# Nanobody substitutions against a PadR-domain protein

The target was a bacterial transcription regulator PadR N-terminal domain-containing protein.

Target sequence: MNIEDWKSQLKRGTLEFCILLLIQSEPSYGYGIISKLEQYPIVAAKENTIYPLLRRLLKEGYIDANWREGTEGLPPRKYYSLTEKGLEYISAMSKEWTNLVCSIEALKGGASWTKD

Starting nanobody, numbered sequentially: QVQLQESGGGLVQAGGSLRLSCAASGNTSSIIISGWYRQAPGKEREFVASIFSDGRTGYADSVKGRFTISRDNAKNTVYLQMNSLKPEDTAVYYCAVILSSDDSDDDGAYYWGQGTQVTVSS

A model of the two together, with the target as the first chain:
């Protein structure tokens, strides 16, 4: 296992959360999500990864999809937004993320504490 | 599957009018959006107008006030009424639809017709 394998495991474990956070901040279309994730290299992903995740999130009821007329003379696009179930899921994931970070920081510093 | 048949294109003088038709057959009950796109020689295909199954419409800025999209659900036909035509409107006009059963990519999942030529002479 090298560092690139570990980074890939992190991405697989966090990408769904990142997608839901983007949709929470504003309703988003699929290509827009791909474009925004490019700003965060560790979680950046392409169409063949993002669209299957969106389809699964739709099927499980965490997000909805609606076609919207475009603004300023643009064509219609399919936008994703959170359901109530999705909002609850983000809240739960955020709490568990905080717990994970706190645990890791305690382990990094707690080794010196336990010497005493 | 759907099949789309455009008609109503032709040659018209500037300031004139044409009415395009797009008849759909096959799985027409799944259509949620119908629209018109056009492609002039040497240019990219561009959006013209759309109509949702609930009646909402959208138009490209270049055609607002001149073009009207409508549909006849009984005939499974979408119309584009083009008034005050300009030479810049010369293009092949394509009918396009999006189906509710399509869980593909969000921006480009259109089924397309073969196109009908509109030529506006000055």
């Amino acid at each position: 296992m090298n560092i690139e394998d570990w980074k890939s495991q992190l991405k697989r474990g966090t990408l769904e959360f990142c997608i839901l956070l983007l949709i929470q901040s504003e309703p988003s279309y699929g290509y827009g999500i791909i474009s925004k994730l490019e700003q965060y290299p560790i979680v950046a992903a392409k169409e063949n990864t993002i669209y299957p995740l969106l389809r699964r999130l739709l099927k499980e009821g965490y997000i909805d999809a609606n076609w919207r007329e475009g603004t300023e003379g643009l064509p219609p696009r399919k936008y994703y937004s959170l359901t109530e179930k999705g909002l609850e899921y983000i809240s739960a994931m955020s709490k568990e993320w905080t717990n994970l970070v706190c645990s890791i920081e305690a382990l990094k510093g707690g080794a010196s504490w336990t010497k005493d | 599957q759907v099949q789309l048949q455009e008609s109503g294109g032709g040659l018209v003088q500037a300031g004139g009018s044409l009415r395009l038709s797009c008849a759909a057959s096959g799985n027409t009950s799944s259509i949620i959006i119908s629209g018109w796109y056009r492609q002039a020689p040497g240019k990219e295909r561009e959006f013209v107008a759309s109509i949702f199954s609930d009646g909402r419409t959208g138009y490209a800025d270049s055609v607002k006030g001149r073009f009207t999209i409508s549909r006849d659900n009984a005939k499974n036909t979408v119309y584009l009424q083009m008034n005050s035509l300009k030479p810049e409107d010369t293009a092949v006009y394509y009918c396009a639809v999006i189906l509710s059963s399509d869980d593909s990519d969000d921006d480009g999942a259109y089924y397309w017709g073969q196109g009908t030529q509109v030529t506006v002479s000055s």

Every structure and outcome here came from computer prediction, not from an assay.

## Variant 1: S50N

With S50N, the binder's predicted affinity fell sharply. Ser50 in CDR2 had rested against the target's Pro76, and the variant could not be placed reliably. That spot may have little room beyond a serine.

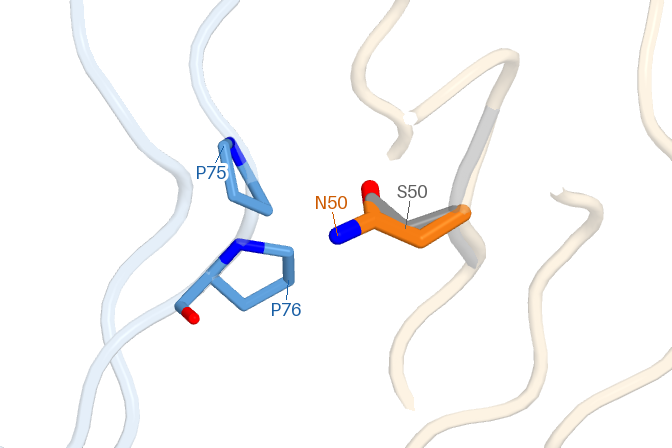
S50N overlaid on the earlier pose near target Pro75 and Pro76, with the old side chain gray, the new one orange and the target blue. The close-ups each come from a single predicted structure, whose polar contacts are dashed; the text follows the consensus of the predictions, so the two can differ.

## Variant 2: I32V/D103F

Predicted affinity for I32V/D103F went down. Ile32 in CDR1 had contacted target Trp67, and Asp103 in CDR3 had lain against target Arg55. With no dependable pose, neither trimming the hydrophobe nor losing the acid could be singled out.

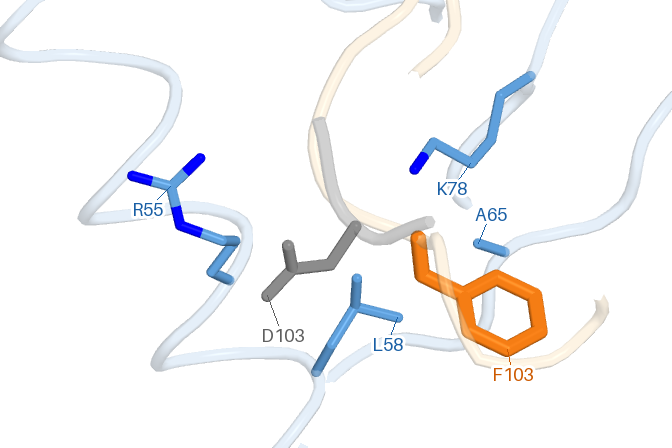
D103F with target Arg55, Leu58 and Lys78.

## Variant 3: S104V

Introduced into the working design, S104V produced no net change in predicted binding. Ser104 in CDR3 had only grazed target Lys78. Valine nestled against target Tyr51, Leu54, Arg55 and Tyr80, with a backbone hydrogen bond to Tyr80. However, binder Asp105 left Tyr51, Asp106 left Lys78, and Asp107 lost its salt bridge to target Arg77, probably offsetting the gains.

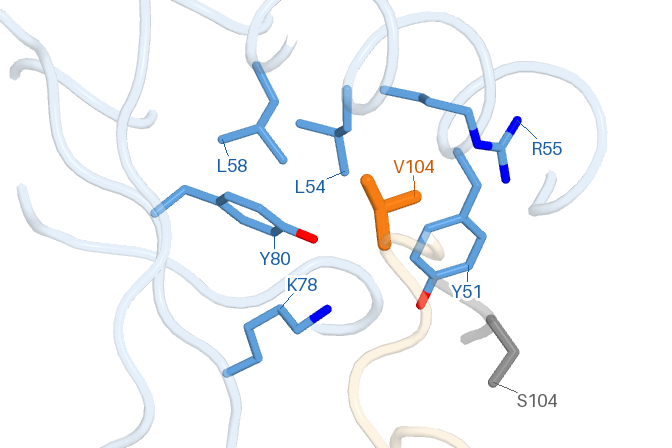
S104V among target Tyr51, Leu54, Arg55 and Tyr80, with the old binder overlaid on the new pose.

## Variant 4: F52N/D106Y

A binder carrying F52N/D106Y was expected to bind far more weakly. Phe52 in CDR2 had covered target Trp67, Arg68, Glu69 and Pro76. Asp106 in CDR3 had touched target Tyr29 and Lys78 and hydrogen-bonded to Tyr51 and the Gly30 backbone. The new pose was uncertain, and either loss could have mattered.

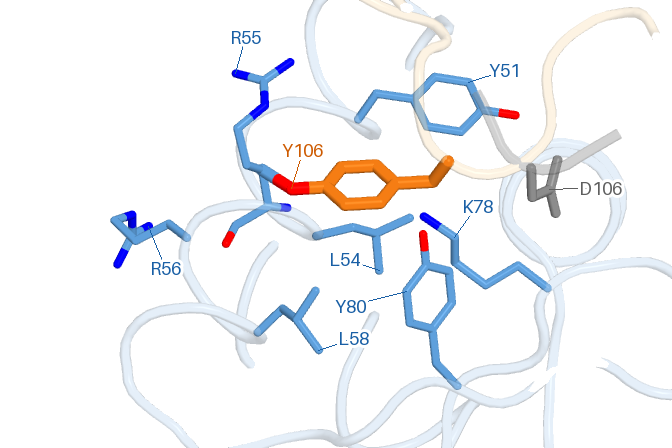
D106Y with target Tyr51, Arg55, Lys78 and Tyr80.

## Variant 5: R56S/G58N

Predicted affinity for R56S/G58N dropped steeply. In CDR2, Arg56 had formed a salt bridge with target Glu69, while Gly58 had no lasting contact. No trustworthy pose emerged. Serine cannot supply that charge, but replacing the flexible glycine may also have hurt.

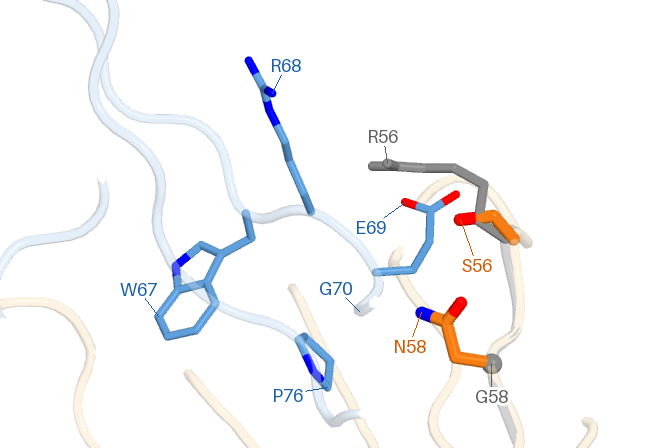
R56S/G58N overlaid on the earlier pose near target Trp67, Glu69 and Pro76.

## Variant 6: R56Y/S104Y

Adding R56Y/S104Y produced a loss in predicted binding. Tyrosines replaced the binder's charged partner for target Glu69 and its small serine near target Lys78. The complex was too uncertain to show where either ring went.

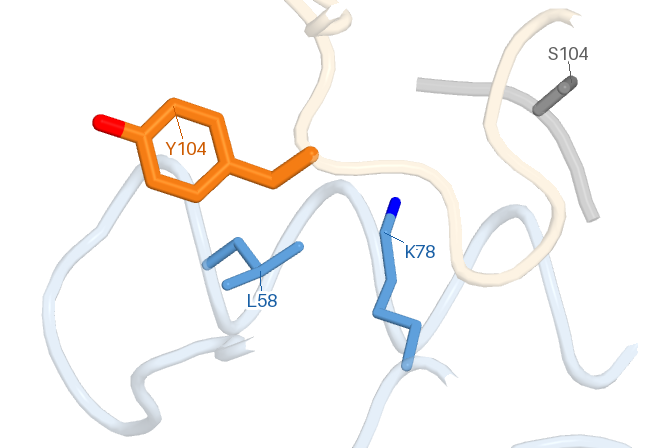
S104Y overlaid on the earlier pose near target Leu58 and Lys78.

## Variant 7: F52L/D106S

With F52L/D106S, modelled affinity fell, and the binder's placement became unreliable. Leucine kept position 52 hydrophobic but lacked the flat ring that had met target Trp67 and Pro76. Serine shortened and neutralized position 106, which had hydrogen-bonded to target Gly30 and Tyr51. Their effects could not be separated.

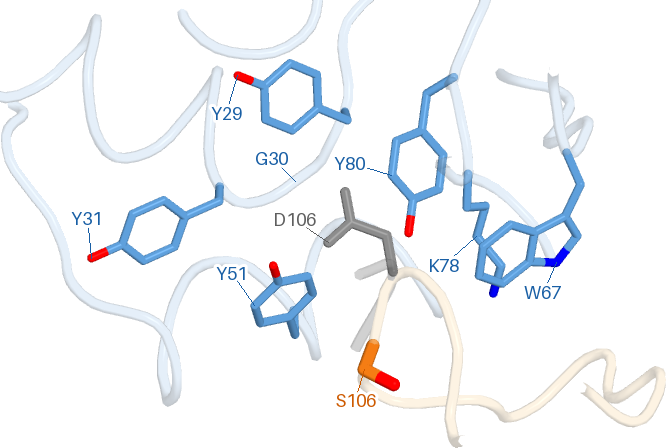
D106S overlaid on the earlier pose near target Tyr29, Gly30, Tyr51 and Lys78.

## Variant 8: D105P/G108K

Predicted affinity for D105P/G108K went up, making it the working design. In CDR3, Asp105 had contacted target Tyr51, and proline added Leu54. Neither glycine nor lysine at 108 held a steady contact. Binder Asp106 lost its contact with target Tyr29 and its hydrogen bonds to Gly30 and Tyr51.

Proline may have suited the nonpolar helix surface and stiffened the loop, while both substitutions made CDR3 less acidic. Neither could take sole credit.

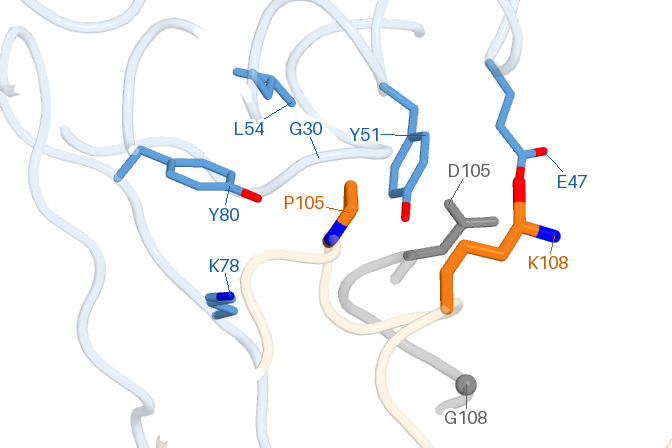
D105P/G108K with target Glu47, Tyr51 and Leu54.

## Variant 9: S104D

Introduced into this working design, S104D left predicted binding about level and was not kept. The binder's backbone hydrogen bond to target Lys78 persisted, and aspartate added a salt bridge to target Arg55. The contacts did not explain why this brought no gain.

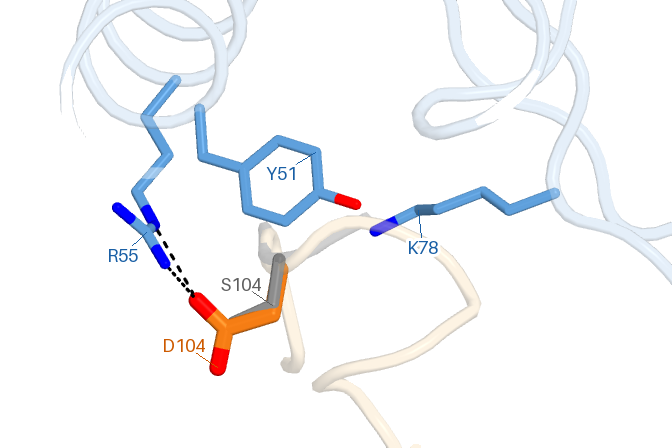
S104D with target Tyr51, Arg55 and Lys78.

## Variant 10: F52E

When the binder carried F52E, its predicted affinity fell heavily, and no convincing pose remained. The binder's ring had spanned target Trp67, Arg68, Glu69 and Pro76. Glutamate probably both removed hydrophobic packing and put a negative charge near Glu69.

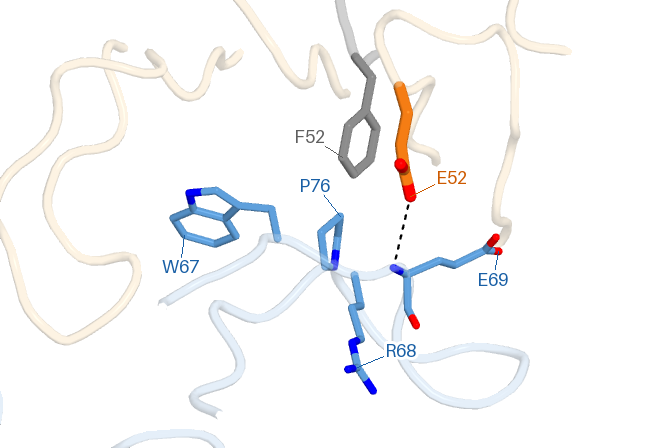
F52E with target Trp67, Arg68, Glu69 and Pro76.

## Variant 11: R56S

Predicted affinity for R56S alone went down. Binder Arg56 now only brushed target Glu69, as did serine, so the contacts offered little explanation. Longer-range attraction between arginine and glutamate may still have counted.

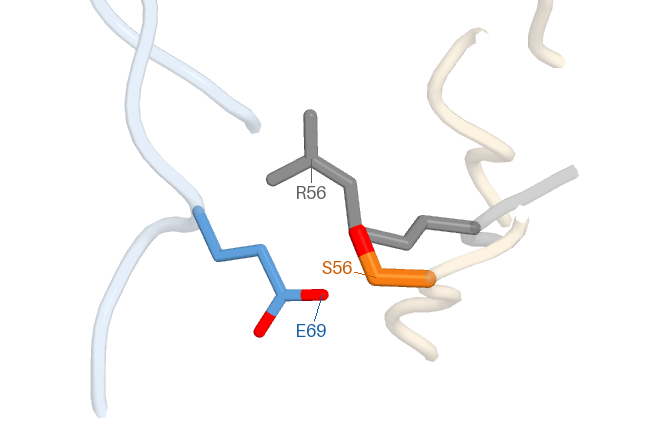
R56S beside target Glu69.

## Variant 12: D103F/D106G

Bringing in D103F/D106G weakened predicted binding. Either side chain at 103 made only glancing contact with target Arg55, Leu58 and Lys78. Position 106 stayed marginally in touch with target Trp67 and Lys78, with glycine also skimming Tyr51. Removing acids near basic residues, or loosening the loop, might explain the decline.

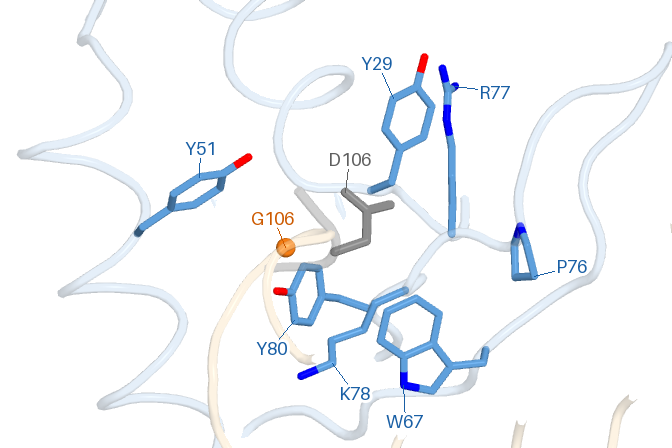
D106G with target Tyr51, Trp67 and Lys78.

## Variant 13: S104V/K108G

With S104V/K108G, the binder's computed affinity fell. Valine kept the backbone hydrogen bond to target Lys78, and position 108 had no stable partner either way. Binder Asp106 even gained contacts with target Tyr29 and Gly30, including a hydrogen bond to the Gly30 backbone. Since S104V had been neutral earlier, losing the lysine was a plausible cause, although the background differed.

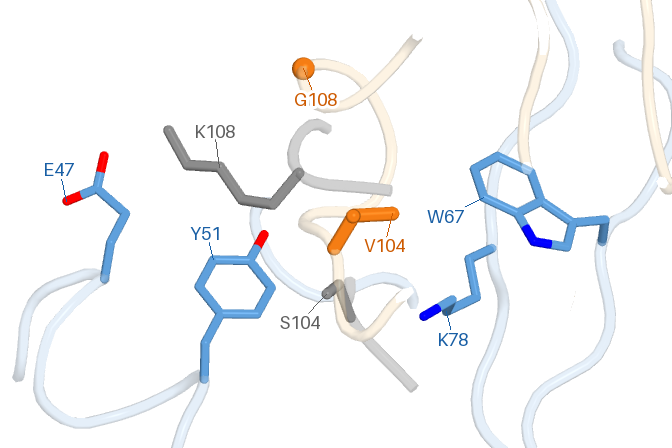
S104V/K108G with target Glu47, Tyr51 and Lys78.

## Variant 14: I33Y/Y59V

Predicted affinity for I33Y/Y59V fell a long way, leaving the pose unresolved. Ile33 in CDR1 had sat against target Trp67 and Pro76, while Tyr59 in CDR2 had scarcely reached target Gly73. A tyrosine at 33 may have crowded the interface, though Y59V could also have contributed.

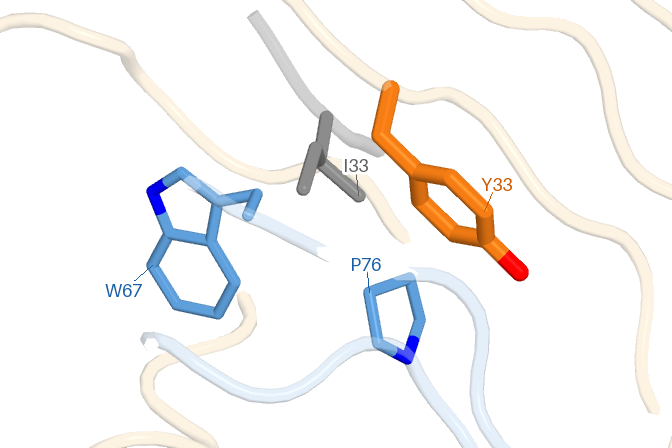
I33Y with target Trp67 and Pro76.

## Variant 15: I98V/D102S

Introduced together in CDR3, I98V/D102S produced a gain in predicted binding and were carried forward. The smaller Val98 preserved isoleucine's contact with target Trp67. Asp102 had grazed target Lys78, whereas Ser102 made a backbone hydrogen bond to it. Binder Asp106 also settled against target Gly30 and hydrogen-bonded to the Gly30 and Tyr31 backbones. The loop apparently seated better, through either substitution or both.

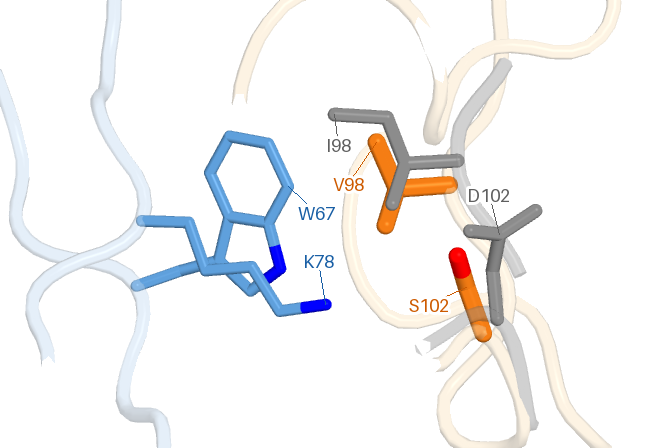
I98V/D102S with target Trp67 and Lys78.

## Variant 16: F52T/S102R

A binder carrying F52T/S102R was predicted to lose much of its affinity, and its position was uncertain. Threonine removed the ring lying against target Trp67, Glu69 and Pro76. Arginine put a bulky positive group where serine had bonded, through the backbone, to target Lys78. Either could have been disruptive.

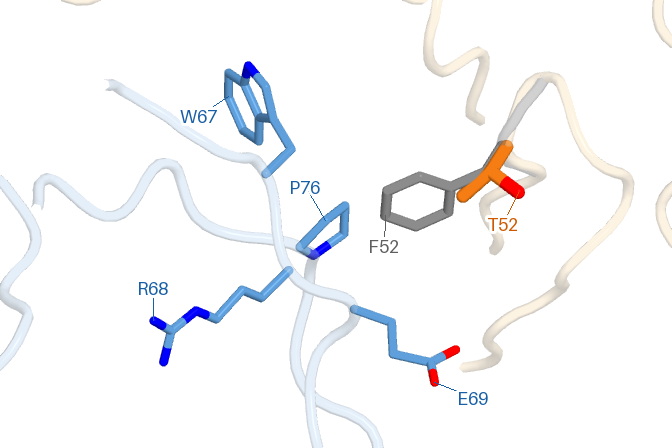
F52T overlaid on the earlier pose near target Trp67, Glu69 and Pro76.

## Variant 17: S104D

Predicted affinity for S104D went up this time, and it joined the working design. Aspartate again kept the backbone hydrogen bond to target Lys78 and added a salt bridge to target Arg55. Binder Asp106 moved from target Gly30 to Trp67 and Arg77, forming a salt bridge with Arg77, while binder Pro105 left target Leu54.

The Arg55 bridge had also formed in variant 9, so the benefit apparently depended on I98V/D102S. Perhaps the loop accommodated a new acid better once Asp102 was gone.

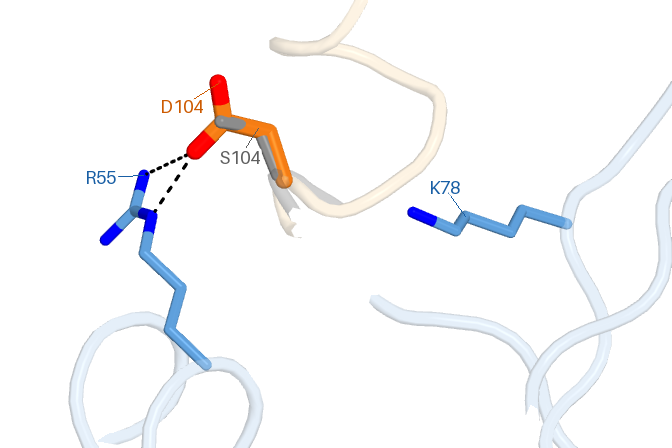
S104D with target Arg55 and Lys78.

## Variant 18: S50R/D106E

Introduced into the working design, S50R/D106E produced a large loss in predicted binding, with no credible pose. Arginine was probably too big for serine's place against target Pro76. Glutamate kept the charge at 106, but its length may have disturbed the fit against target Trp67, Arg77 and Lys78.

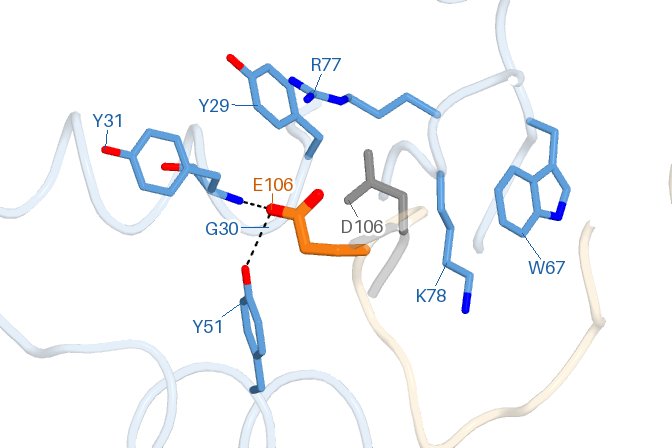
D106E with target Trp67, Arg77 and Lys78.

## What the predictions favored

The best design was variant 17, carrying I98V/D102S/S104D/D105P/G108K. Its predicted binding was far better than the starting nanobody's, although the modelled interface was only moderately confident.

Final sequence: QVQLQESGGGLVQAGGSLRLSCAASGNTSSIIISGWYRQAPGKEREFVASIFSDGRTGYADSVKGRFTISRDNAKNTVYLQMNSLKPEDTAVYYCAVVLSSSDDPDDKAYYWGQGTQVTVSS

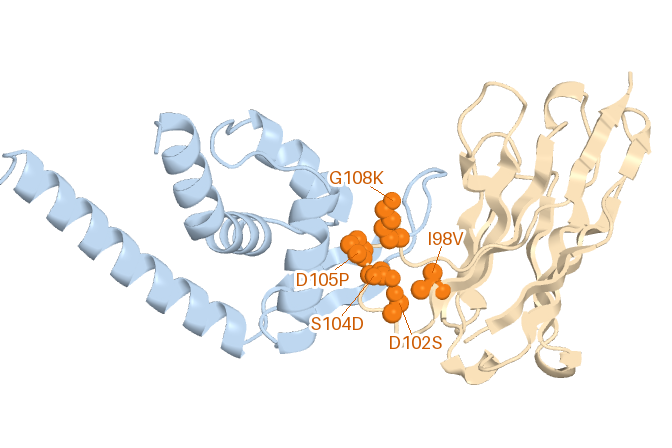
The final complex, with the target pale blue, the binder pale orange and side chains that differ from the start as orange spheres.

The predictions favored hydrophobic cover for the target's Trp67 strand and Gly73–Pro76 loop, supplied by binder Ile32, Ile33, framework Phe47, Phe52, Val98 and Ala109. They also favored a small serine at 50 against target Pro76 and an arginine at 56 near target Glu69.

In CDR3, the preferred arrangement had backbone hydrogen bonds from positions 102 and 104 to target Lys78, with Asp104 and Asp106 paired to target Arg55 and Arg77. Binder Pro105 lay against target Tyr51 and Arg55. In the final model, binder Lys108 formed a salt bridge with target Glu47, while binder Asp107 hydrogen-bonded to Tyr51 but sat close to Glu47's like charge.

The clearest things to avoid, each tested alone, were asparagine at 50, glutamate at 52 and serine at 56. Every other replacement of Phe52, and every replacement of Asp103 or Asp106, also came with weaker predicted binding, but only in pairs that left the cause open.